# An antibody against a bacterial thiamine-binding domain

An aspartate projects from a helix in the middle of this site, where loops from both chains of the starting antibody meet it. The target is a bacterial thiamine-binding protein domain-containing protein, and the binder is an Fv made of VH and VL.

Target: MQDRHCVADIQVVPQGPDRATTYALIDRAIDVIEGSGLHYEVGAMSTTFEGDPAQVWEVLRQVHQAALSAGAPSQLTTIRLIESADGPTMNEKTGKFR

Starting design: VH: QVQLVQSGAEVKKPGASVKVSCKASGYTFTDHDMNWVRQATGQGLEWMGGMLAGNYPGGYAQKFQGRVTMTTNTAISTAYMELSSLRSEDTAVYYCVRKDSYYGGGGRFTRFDPWGQGTLVTVSS VL: QSVLTQPPSASGTPGQRVTISCSGSSSNTGLYLVSWYQQLPGTAPKLLIYSNNQRASGVPDRFSGSKSGTSASLAIGGLQSEDEADYYCAALVNPETYDWVFGGGTRLTVL

A model of the two together, with the target as the first chain:
């Protein structure tokens, strides 16, 4: 059985009462990604992370919920996801530009 | 220098309320969350709840739901924790602690630092 | 009872290596963002380790943290008498509800 690989990119935009609160909710989302132990990079617009498909999907769900946990009335979450049978990793996608 | 300075010790009777203050300095107060943790004499640390950056509730531990209110006054960089309907079991040292998230060395790091000096609240008849 | 389990006590003699464990509830998500605190008697907790294995500024390199699955460890090498203290882990234990919890604490006795 080949191990499948998943690269995901996620942005959460919670409806908070002000900018400081909105950024604090986004920080909760990034804490979950950091805490997952998966390889990740924080970008200007979103956070990209990678791993086993089942784990990536679970982390995506947790990220969305963590930002909502303080009771924001709504949240827009944008996800892009590539799943493949055999890579490429984030480093393989971007490494030559580093 | 990042510092959290708490209000002084308090003695309360059962059924009263207490409000502990925590004044922050050395950082932008609205960039970080403030949390409250208590410790009864000879016991462990117990998370009570926190405020998101600014004056927005981040959640309270279920044990304290309905009895605790956390607020901030961002104009003076001060966080408050108020605990009502006090019982003798609420005798403890109450700490404020900042949740600091920052980027450095190509990574992101999250920690609870610094801690306030603690405020002893004694509840006795 | 805390959802983070630590042994209530640990002991060692000067120069030895001691480990203190911190175990979370079983789940597919594991313990997130483990941190460790030292509390000397009569003082506020002091951060030792954050983000599982990052040493706080000014903490000697004989202190180290590690994490595997739902278990984390604080290791203290070259044990010294001044290491006698209470040690607490903390972690994000329910990432989807964003719940932070402290372990029950471990009292370390040196010789």
């Amino acid at each position: 059985m080949q191990d499948r690989h998943c690269v995901a990119d996620i942005q959460v935009v919670p409806q908070g009462p002000d900018r400081a609160t909105t950024y604090a909710l986004i920080d909760r989302a990034i804490d979950v990604i950091e805490g997952s132990g998966l390889h990740y990079e924080v970008g200007a617009m979103s956070t990209t992370f990678e791993g086993d498909p089942a784990q990536v999907w679970e982390v995506l769900r947790q990220v969305h919920q963590a930002a909502l946990s303080a009771g924001a009335p709504s949240q827009l979450t944008t996800i892009r996801l590539i799943e493949s049978a055999d890579g490429p990793t984030m480093n393989e996608k971007t490494g030559k530009f580093r | 220098q990042v510092q959290l300075v708490q209000s002084g010790a308090e003695v309360k009777k059962p059924g009263a309320s207490v409000k502990v203050s925590c004044k922050a300095s050395g950082y932008t107060f609205t960039d970080h969350d403030m949390n409250w943790v208590r410790q009864a004499t000879g016991q462990g640390l117990e998370w009570m709840g926190g405020m998101l950056a600014g004056n927005y509730p981040g959640g309270y531990a279920q044990k304290f739901q309905g009895r605790v209110t956390m607020t901030t006054n961002t104009a003076i960089s001060t966080a408050y924790m108020e605990l009502s309907s006090l019982r003798s079991e609420d005798t403890a040292v109450y700490y404020c602690v900042r949740k600091d998230s920052y980027y450095g060395g190509g990574g992101r790091f999250t920690r609870f630092d610094p801690w306030g000096q603690g405020t002893l609240v004694t509840v006795s008849s | 009872q805390s959802v983070l389990t630590q042994p209530p006590s640990a002991s060692g003699t000067p120069g030895q290596r001691v480990t203190i464990s911190c175990s979370g509830s079983s789940s597919n998500t594991g313990l997130y963002l483990v941190s460790w605190y030292q509390q000397l008697p009569g003082t506020a907790p002091k951060l030792l380790i954050y983000s599982n294995n990052q040493r706080a500024s000014g903490v000697p390199d004989r202190f180290s943290g590690s994490k595997s699955g739902t278990s984390a460890s604080l290791a203290i090498g070259g044990l010294q008498s001044e290491d006698e203290a209470d040690y607490y882990c903390a972690a994000l234990v329910n990432p989807e509800t964003y719940d932070w919890v402290f372990g029950g604490g471990t009292r370390l006795t040196v010789l």

All structures and effects on binding here are computed predictions, not measurements. Numbering runs sequentially along each chain. Binder residues are marked VH or VL, and all others belong to the target, including that aspartate, D31. Each design is made from, and compared with, the best one so far, called the parent.

## CDR-H2 and the VL loops

Problem: VH Y56, in CDR-H2, rests against P17, T21 and A70. What does VH Y56→R do?

Solution: Predicted affinity decreases. The arginine keeps only T21, while the backbone hydrogen bond of VL E96 to A66 gives way to one with S69. Losing ring contact with proline and alanine may contribute, at least in this parent.

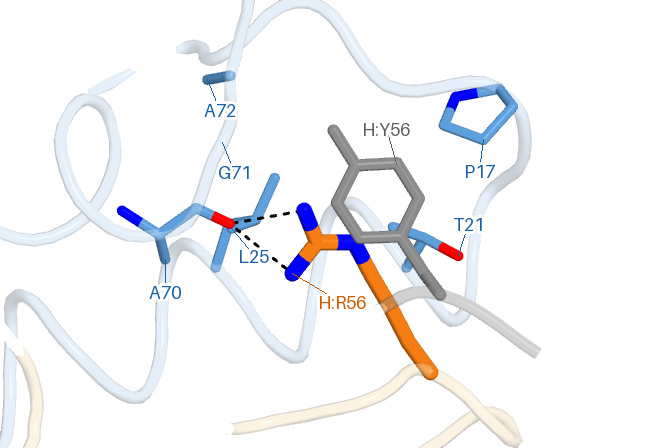
VH Y56→R near P17, T21 and A70, with the old side chain gray, the new one orange and target residues blue. Dashes in these pictures mark polar contacts in a single prediction; the discussion ignores those that don't recur across predictions.

Problem: VL Y32, in CDR-L1, lies against G35 and S36 and hydrogen-bonds to Q62. VL Y98, in CDR-L3, contacts R28 and hydrogen-bonds to D31. How does VL Y32→N/Y98→K fare?

Solution: It is expected to be a far weaker binder, and its position on the target is uncertain. Both replacements are polar but lack a ring's broad surface. Their effects cannot be separated.

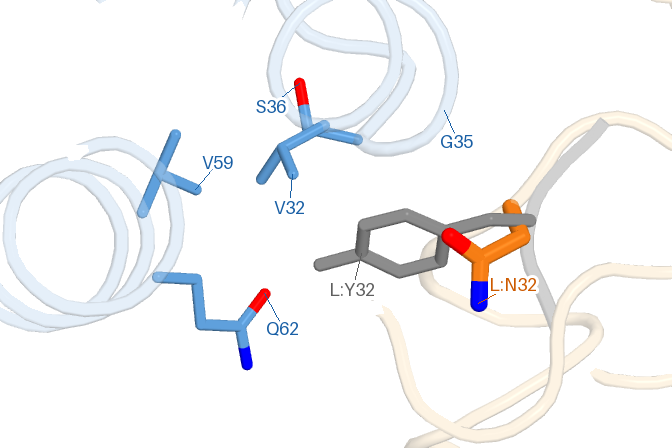
VL Y32→N near G35, S36 and Q62.

Problem: What about VL Y98→L alone, at the tyrosine touching R28 and D31?

Solution: The swap is predicted to be very damaging, with no reliable placement of the antibody. Leucine cannot hydrogen-bond to D31 through its side chain or offer R28 a flat face, so hydrophobic bulk alone seems insufficient.

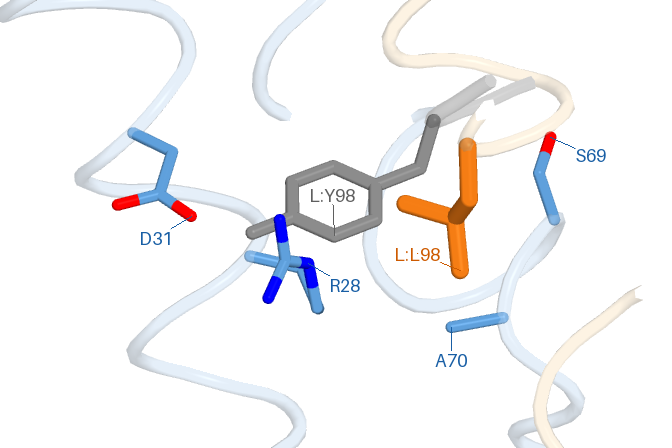
VL Y98→L near R28 and D31.

Problem: Back at the ring covering P17, T21 and A70, what follows from VH Y56→P?

Solution: Predicted affinity falls sharply, and the binding geometry is unresolved. Proline has little reach and restricts the backbone, which may distort CDR-H2.

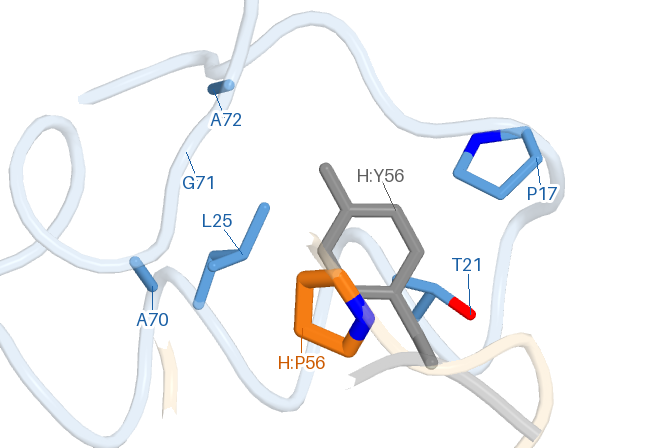
VH Y56→P near P17, T21 and A70.

Problem: VL L31, in CDR-L1, only grazes G35. What is the effect of VL L31→G?

Solution: It is expected to reduce affinity greatly, leaving no dependable model of the complex. So faint a contact cannot explain this. Glycine may loosen the loop that presents VL Y32 and VL L33.

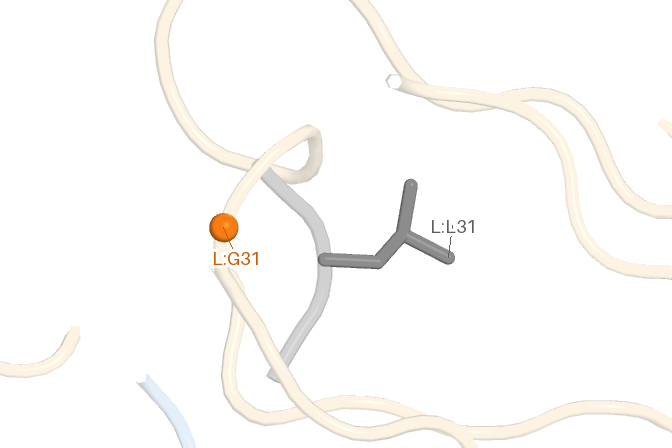
VL L31→G, drawn on the parent's pose, with no target residue near enough to show.

Problem: VL L33 sits against D31, E34 and G35. How does VL L33→S compare?

Solution: A much weaker binder is expected, and its placement is unclear. Glycine at target position 35 leaves the helix surface open, and leucine probably covers it in a way small, polar serine cannot.

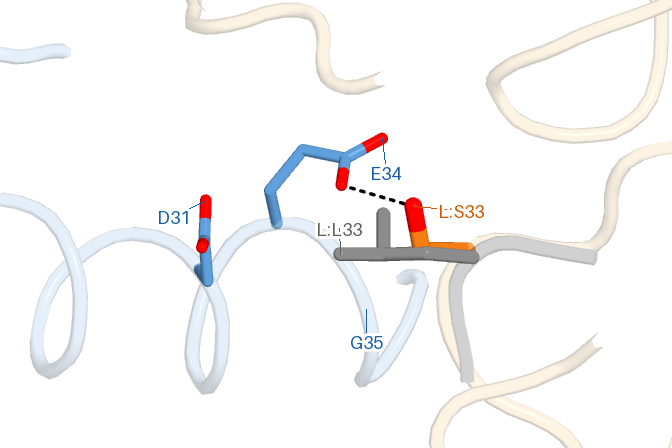
VL L33→S near D31, E34 and G35.

Problem: VL Y32 touches G35, S36 and Q62, whereas VL L92, in CDR-L3, has no lasting target contact. What does VL Y32→I/L92→E do?

Solution: Predicted affinity decreases steeply, and no trustworthy arrangement emerges. Isoleucine cannot supply the hydrogen bond to Q62, and glutamate adds negative charge near an acidic site. Either could be responsible, and the starting design remains the parent.

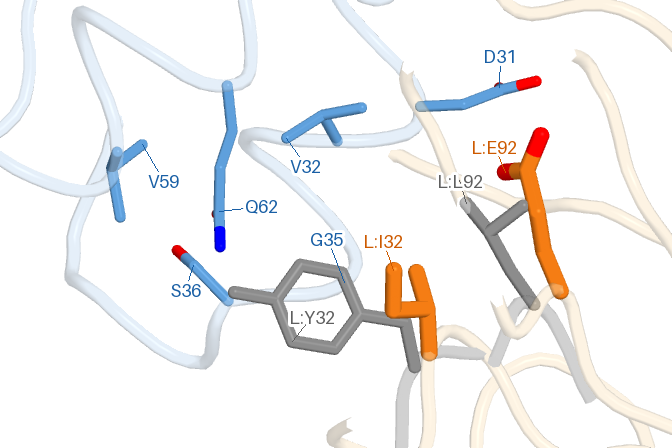
VL Y32→I/L92→E, drawn on the parent's pose, near D31, G35, S36 and Q62.

## CDR-H3 and its VL neighbours

Problem: In CDR-H3, VH R108 brushes E34 and Y40, and VH F109 brushes E34. What comes of VH R108→K/F109→Y?

Solution: Predicted affinity increases, making this the new parent. The lysine lies along D27 and I30, forms a salt bridge with D31 and has a backbone hydrogen bond with Y40. The tyrosine still only skims E34, while VH A53 gains a backbone hydrogen bond with T21. A slimmer positive side chain may fit this acidic helix better, though neither swap is tested alone.

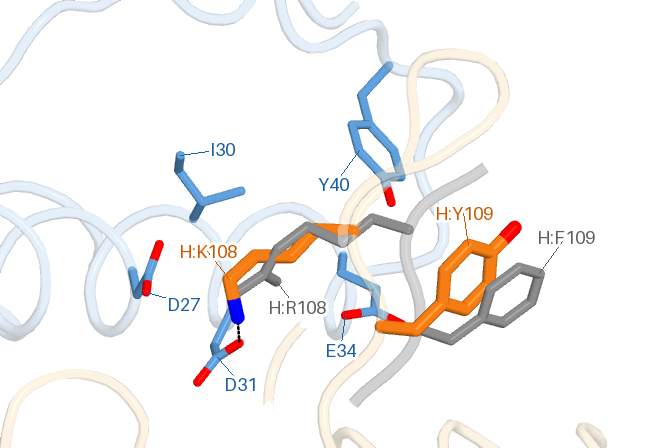
VH R108→K/F109→Y near D27, I30, D31, E34 and Y40.

Problem: VH Y103 hydrogen-bonds to D27 and touches V42, while VL L33 covers D31, E34 and G35. How does VH Y103→H with VL L33→K fare?

Solution: The pair is predicted to be highly damaging, and the antibody's position becomes uncertain. Lysine might seem suited to the two acids, but like serine it gives up leucine's branched, nonpolar surface. Histidine's shorter reach could equally be to blame.

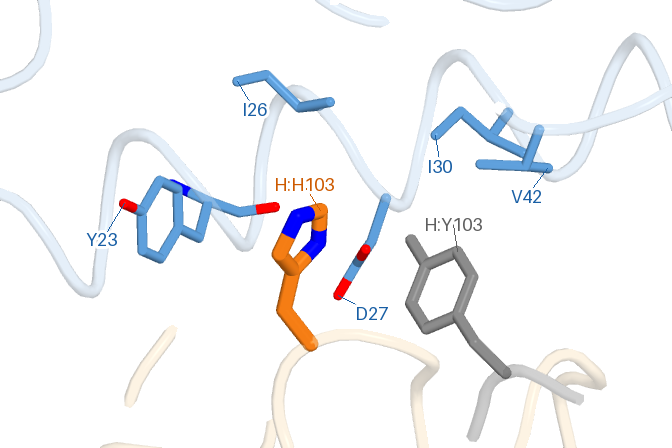
VH Y103→H, drawn on the parent's pose, near Y23, D27 and V42.

Problem: In CDR-L3, VL P95 nestles against V32 and Q62, and VL Y98 engages R28 and D31. What does VL P95→L/Y98→R bring?

Solution: It is expected to reduce affinity severely, with no convincing bound arrangement. Arginine could pair with D31 but would also face positive R28, and removing proline may relax the loop. The cause is not isolated.

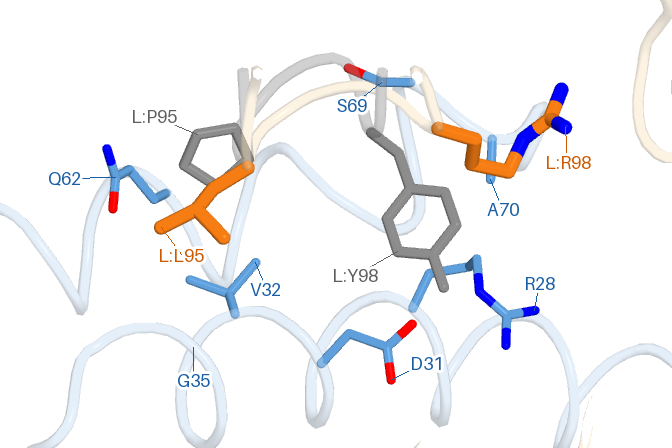
VL P95→L/Y98→R near R28, D31, V32 and Q62.

Problem: VH T110 hydrogen-bonds to D31, and VL T97 lightly touches S69. What happens with VH T110→P and VL T97→Q?

Solution: A weaker binder is expected, so the parent stays. Proline touches D31 without a hydrogen bond, glutamine only skims R28 and S69, and VH Y102 gains contact with I30. Losing a donor to D31 is a plausible cost, though the swaps come together.

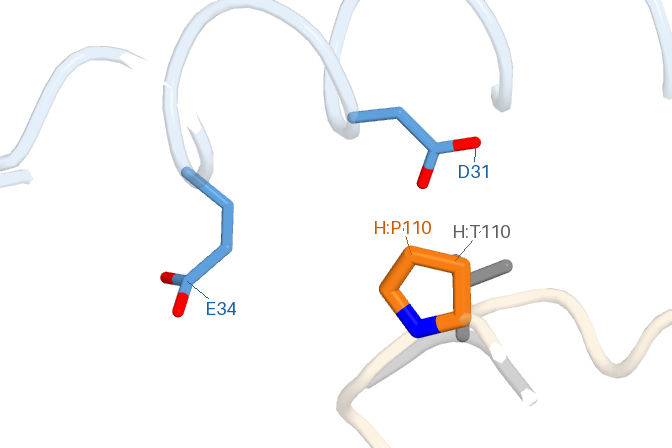
VH T110→P near D31 and E34.

## The periphery and the contacts around T21 and D27

Problem: VL Q54, in CDR-L2, makes no consistent target contact. What does VL Q54→K do?

Solution: The swap is predicted to be advantageous and is carried forward. The lysine also stays clear of the target, but VH L52 gains contact with T21, VH S101 with D27 and VH Y102 with I30. Long-range attraction to the acidic helix is possible, although no direct contact explains the gain.

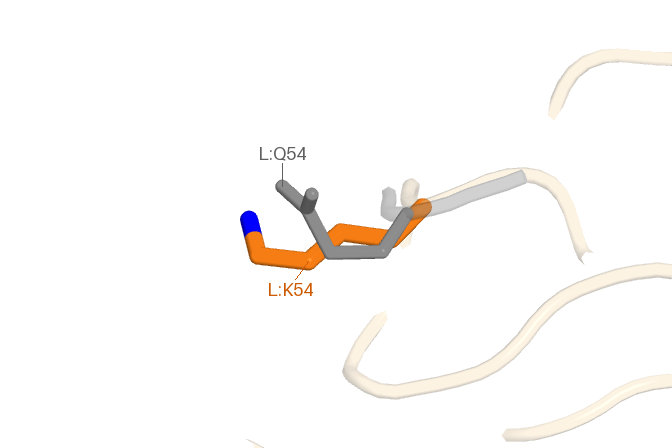
VL Q54→K, with no target residue near enough to show.

Problem: VH Y56 still rests on P17, T21 and A70, and VL T29, in CDR-L1, has no stable target contact. How does VH Y56→R with VL T29→S compare?

Solution: The pair is expected to enhance affinity and becomes the parent. Arginine again touches only T21, serine stays off the target, and VH S101 loses a hydrogen bond to D27. These contacts do not explain the improvement. Since VH Y56→R lowered predicted affinity earlier, the serine or the intervening swaps may make the difference.

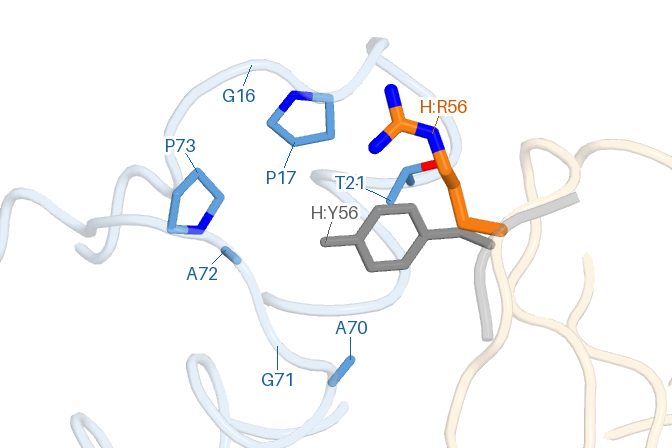
VH Y56→R near P17, T21 and A70.

Problem: VH A53, in CDR-H2, touches A20 and has a backbone hydrogen bond with T21. What is the effect of VH A53→Y?

Solution: Predicted affinity decreases. The tyrosine reaches A20, Y23 and A24 and hydrogen-bonds to D27, while VH R56 trades its packing for a salt bridge with D18 and a hydrogen bond to T21. However, VH L52 leaves L25, VH G58 loses its backbone bond to R28, and VH D33 approaches the like-charged D27. The bulky ring probably shifts the loop at a cost exceeding its gains.

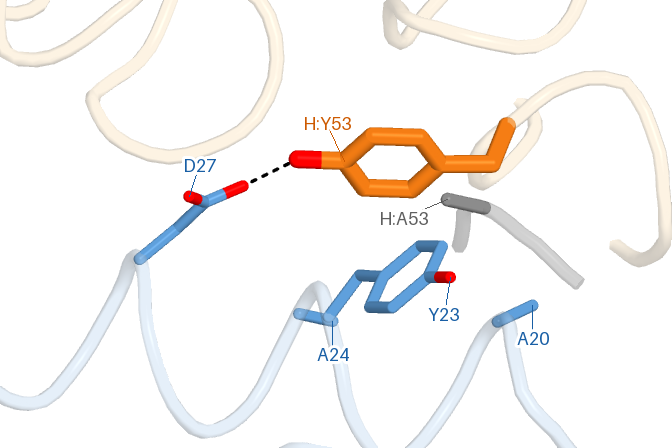
VH A53→Y near A20, Y23, A24 and D27.

Problem: VH G58, in CDR-H2, has a backbone hydrogen bond with R28, and VH S101, in CDR-H3, touches D27. What follows from VH G58→R/S101→V?

Solution: This is expected to be a far weaker binder. The arginine finds no lasting contact, while valine still touches D27. VH R56 and VH Y103 gain contacts, but VH A53 loses A20 and T21, and VH Y102 loses I30. A large positive side chain beside R28 may displace CDR-H2, though valine could contribute.

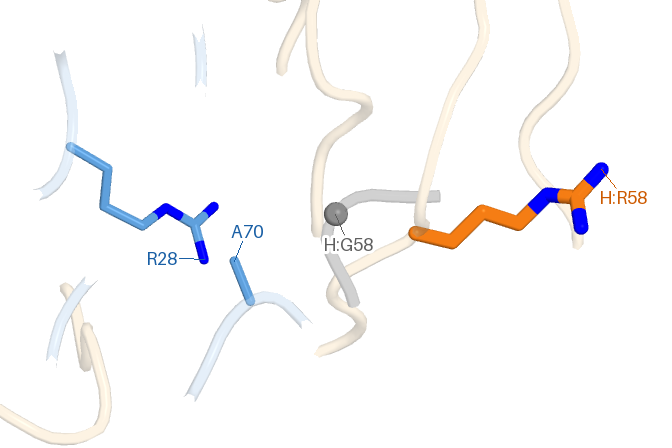
VH G58→R near R28 and A70.

## What the target wants

The best design carries VH Y56→R/R108→K/F109→Y and VL T29→S/Q54→K. It is expected to be a far stronger binder than the start, and its interface is modelled with confidence.

Final design: VH: QVQLVQSGAEVKKPGASVKVSCKASGYTFTDHDMNWVRQATGQGLEWMGGMLAGNRPGGYAQKFQGRVTMTTNTAISTAYMELSSLRSEDTAVYYCVRKDSYYGGGGKYTRFDPWGQGTLVTVSS VL: QSVLTQPPSASGTPGQRVTISCSGSSSNSGLYLVSWYQQLPGTAPKLLIYSNNKRASGVPDRFSGSKSGTSASLAIGGLQSEDEADYYCAALVNPETYDWVFGGGTRLTVL

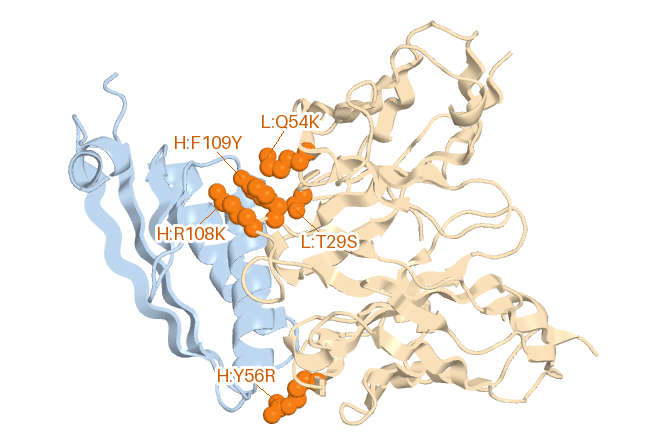
The final complex, with the target pale blue, the binder pale orange and side chains that differ from the start as orange spheres.

The predictions favor surrounding D31 with a positive charge and hydrogen-bond donors, supplied by VH K99, VH T110 and VL Y98. Single swaps most clearly support keeping tyrosine at VL 98 and leucine at VL 31 and 33. Paired swaps suggest, less firmly, keeping VL Y32 over G35, VL P95 against V32 and Q62, and VH Y103, which joins VH Y102 in covering the region around I30.

In CDR-H2, the models favor small residues at VH 53 and probably VH 58, preserving backbone bonds with T21 and R28. Whether tyrosine or arginine suits VH 56 seems to depend on the rest of the design. Lysine is favored at VL 54, and at VH 108 together with VH Y109, although neither lysine is among the final interface contacts.

The predictions argue against proline at VH 56, bulk at VH 53, and trading the VL tyrosines or contact leucine for charged or smaller residues merely because the helix is polar.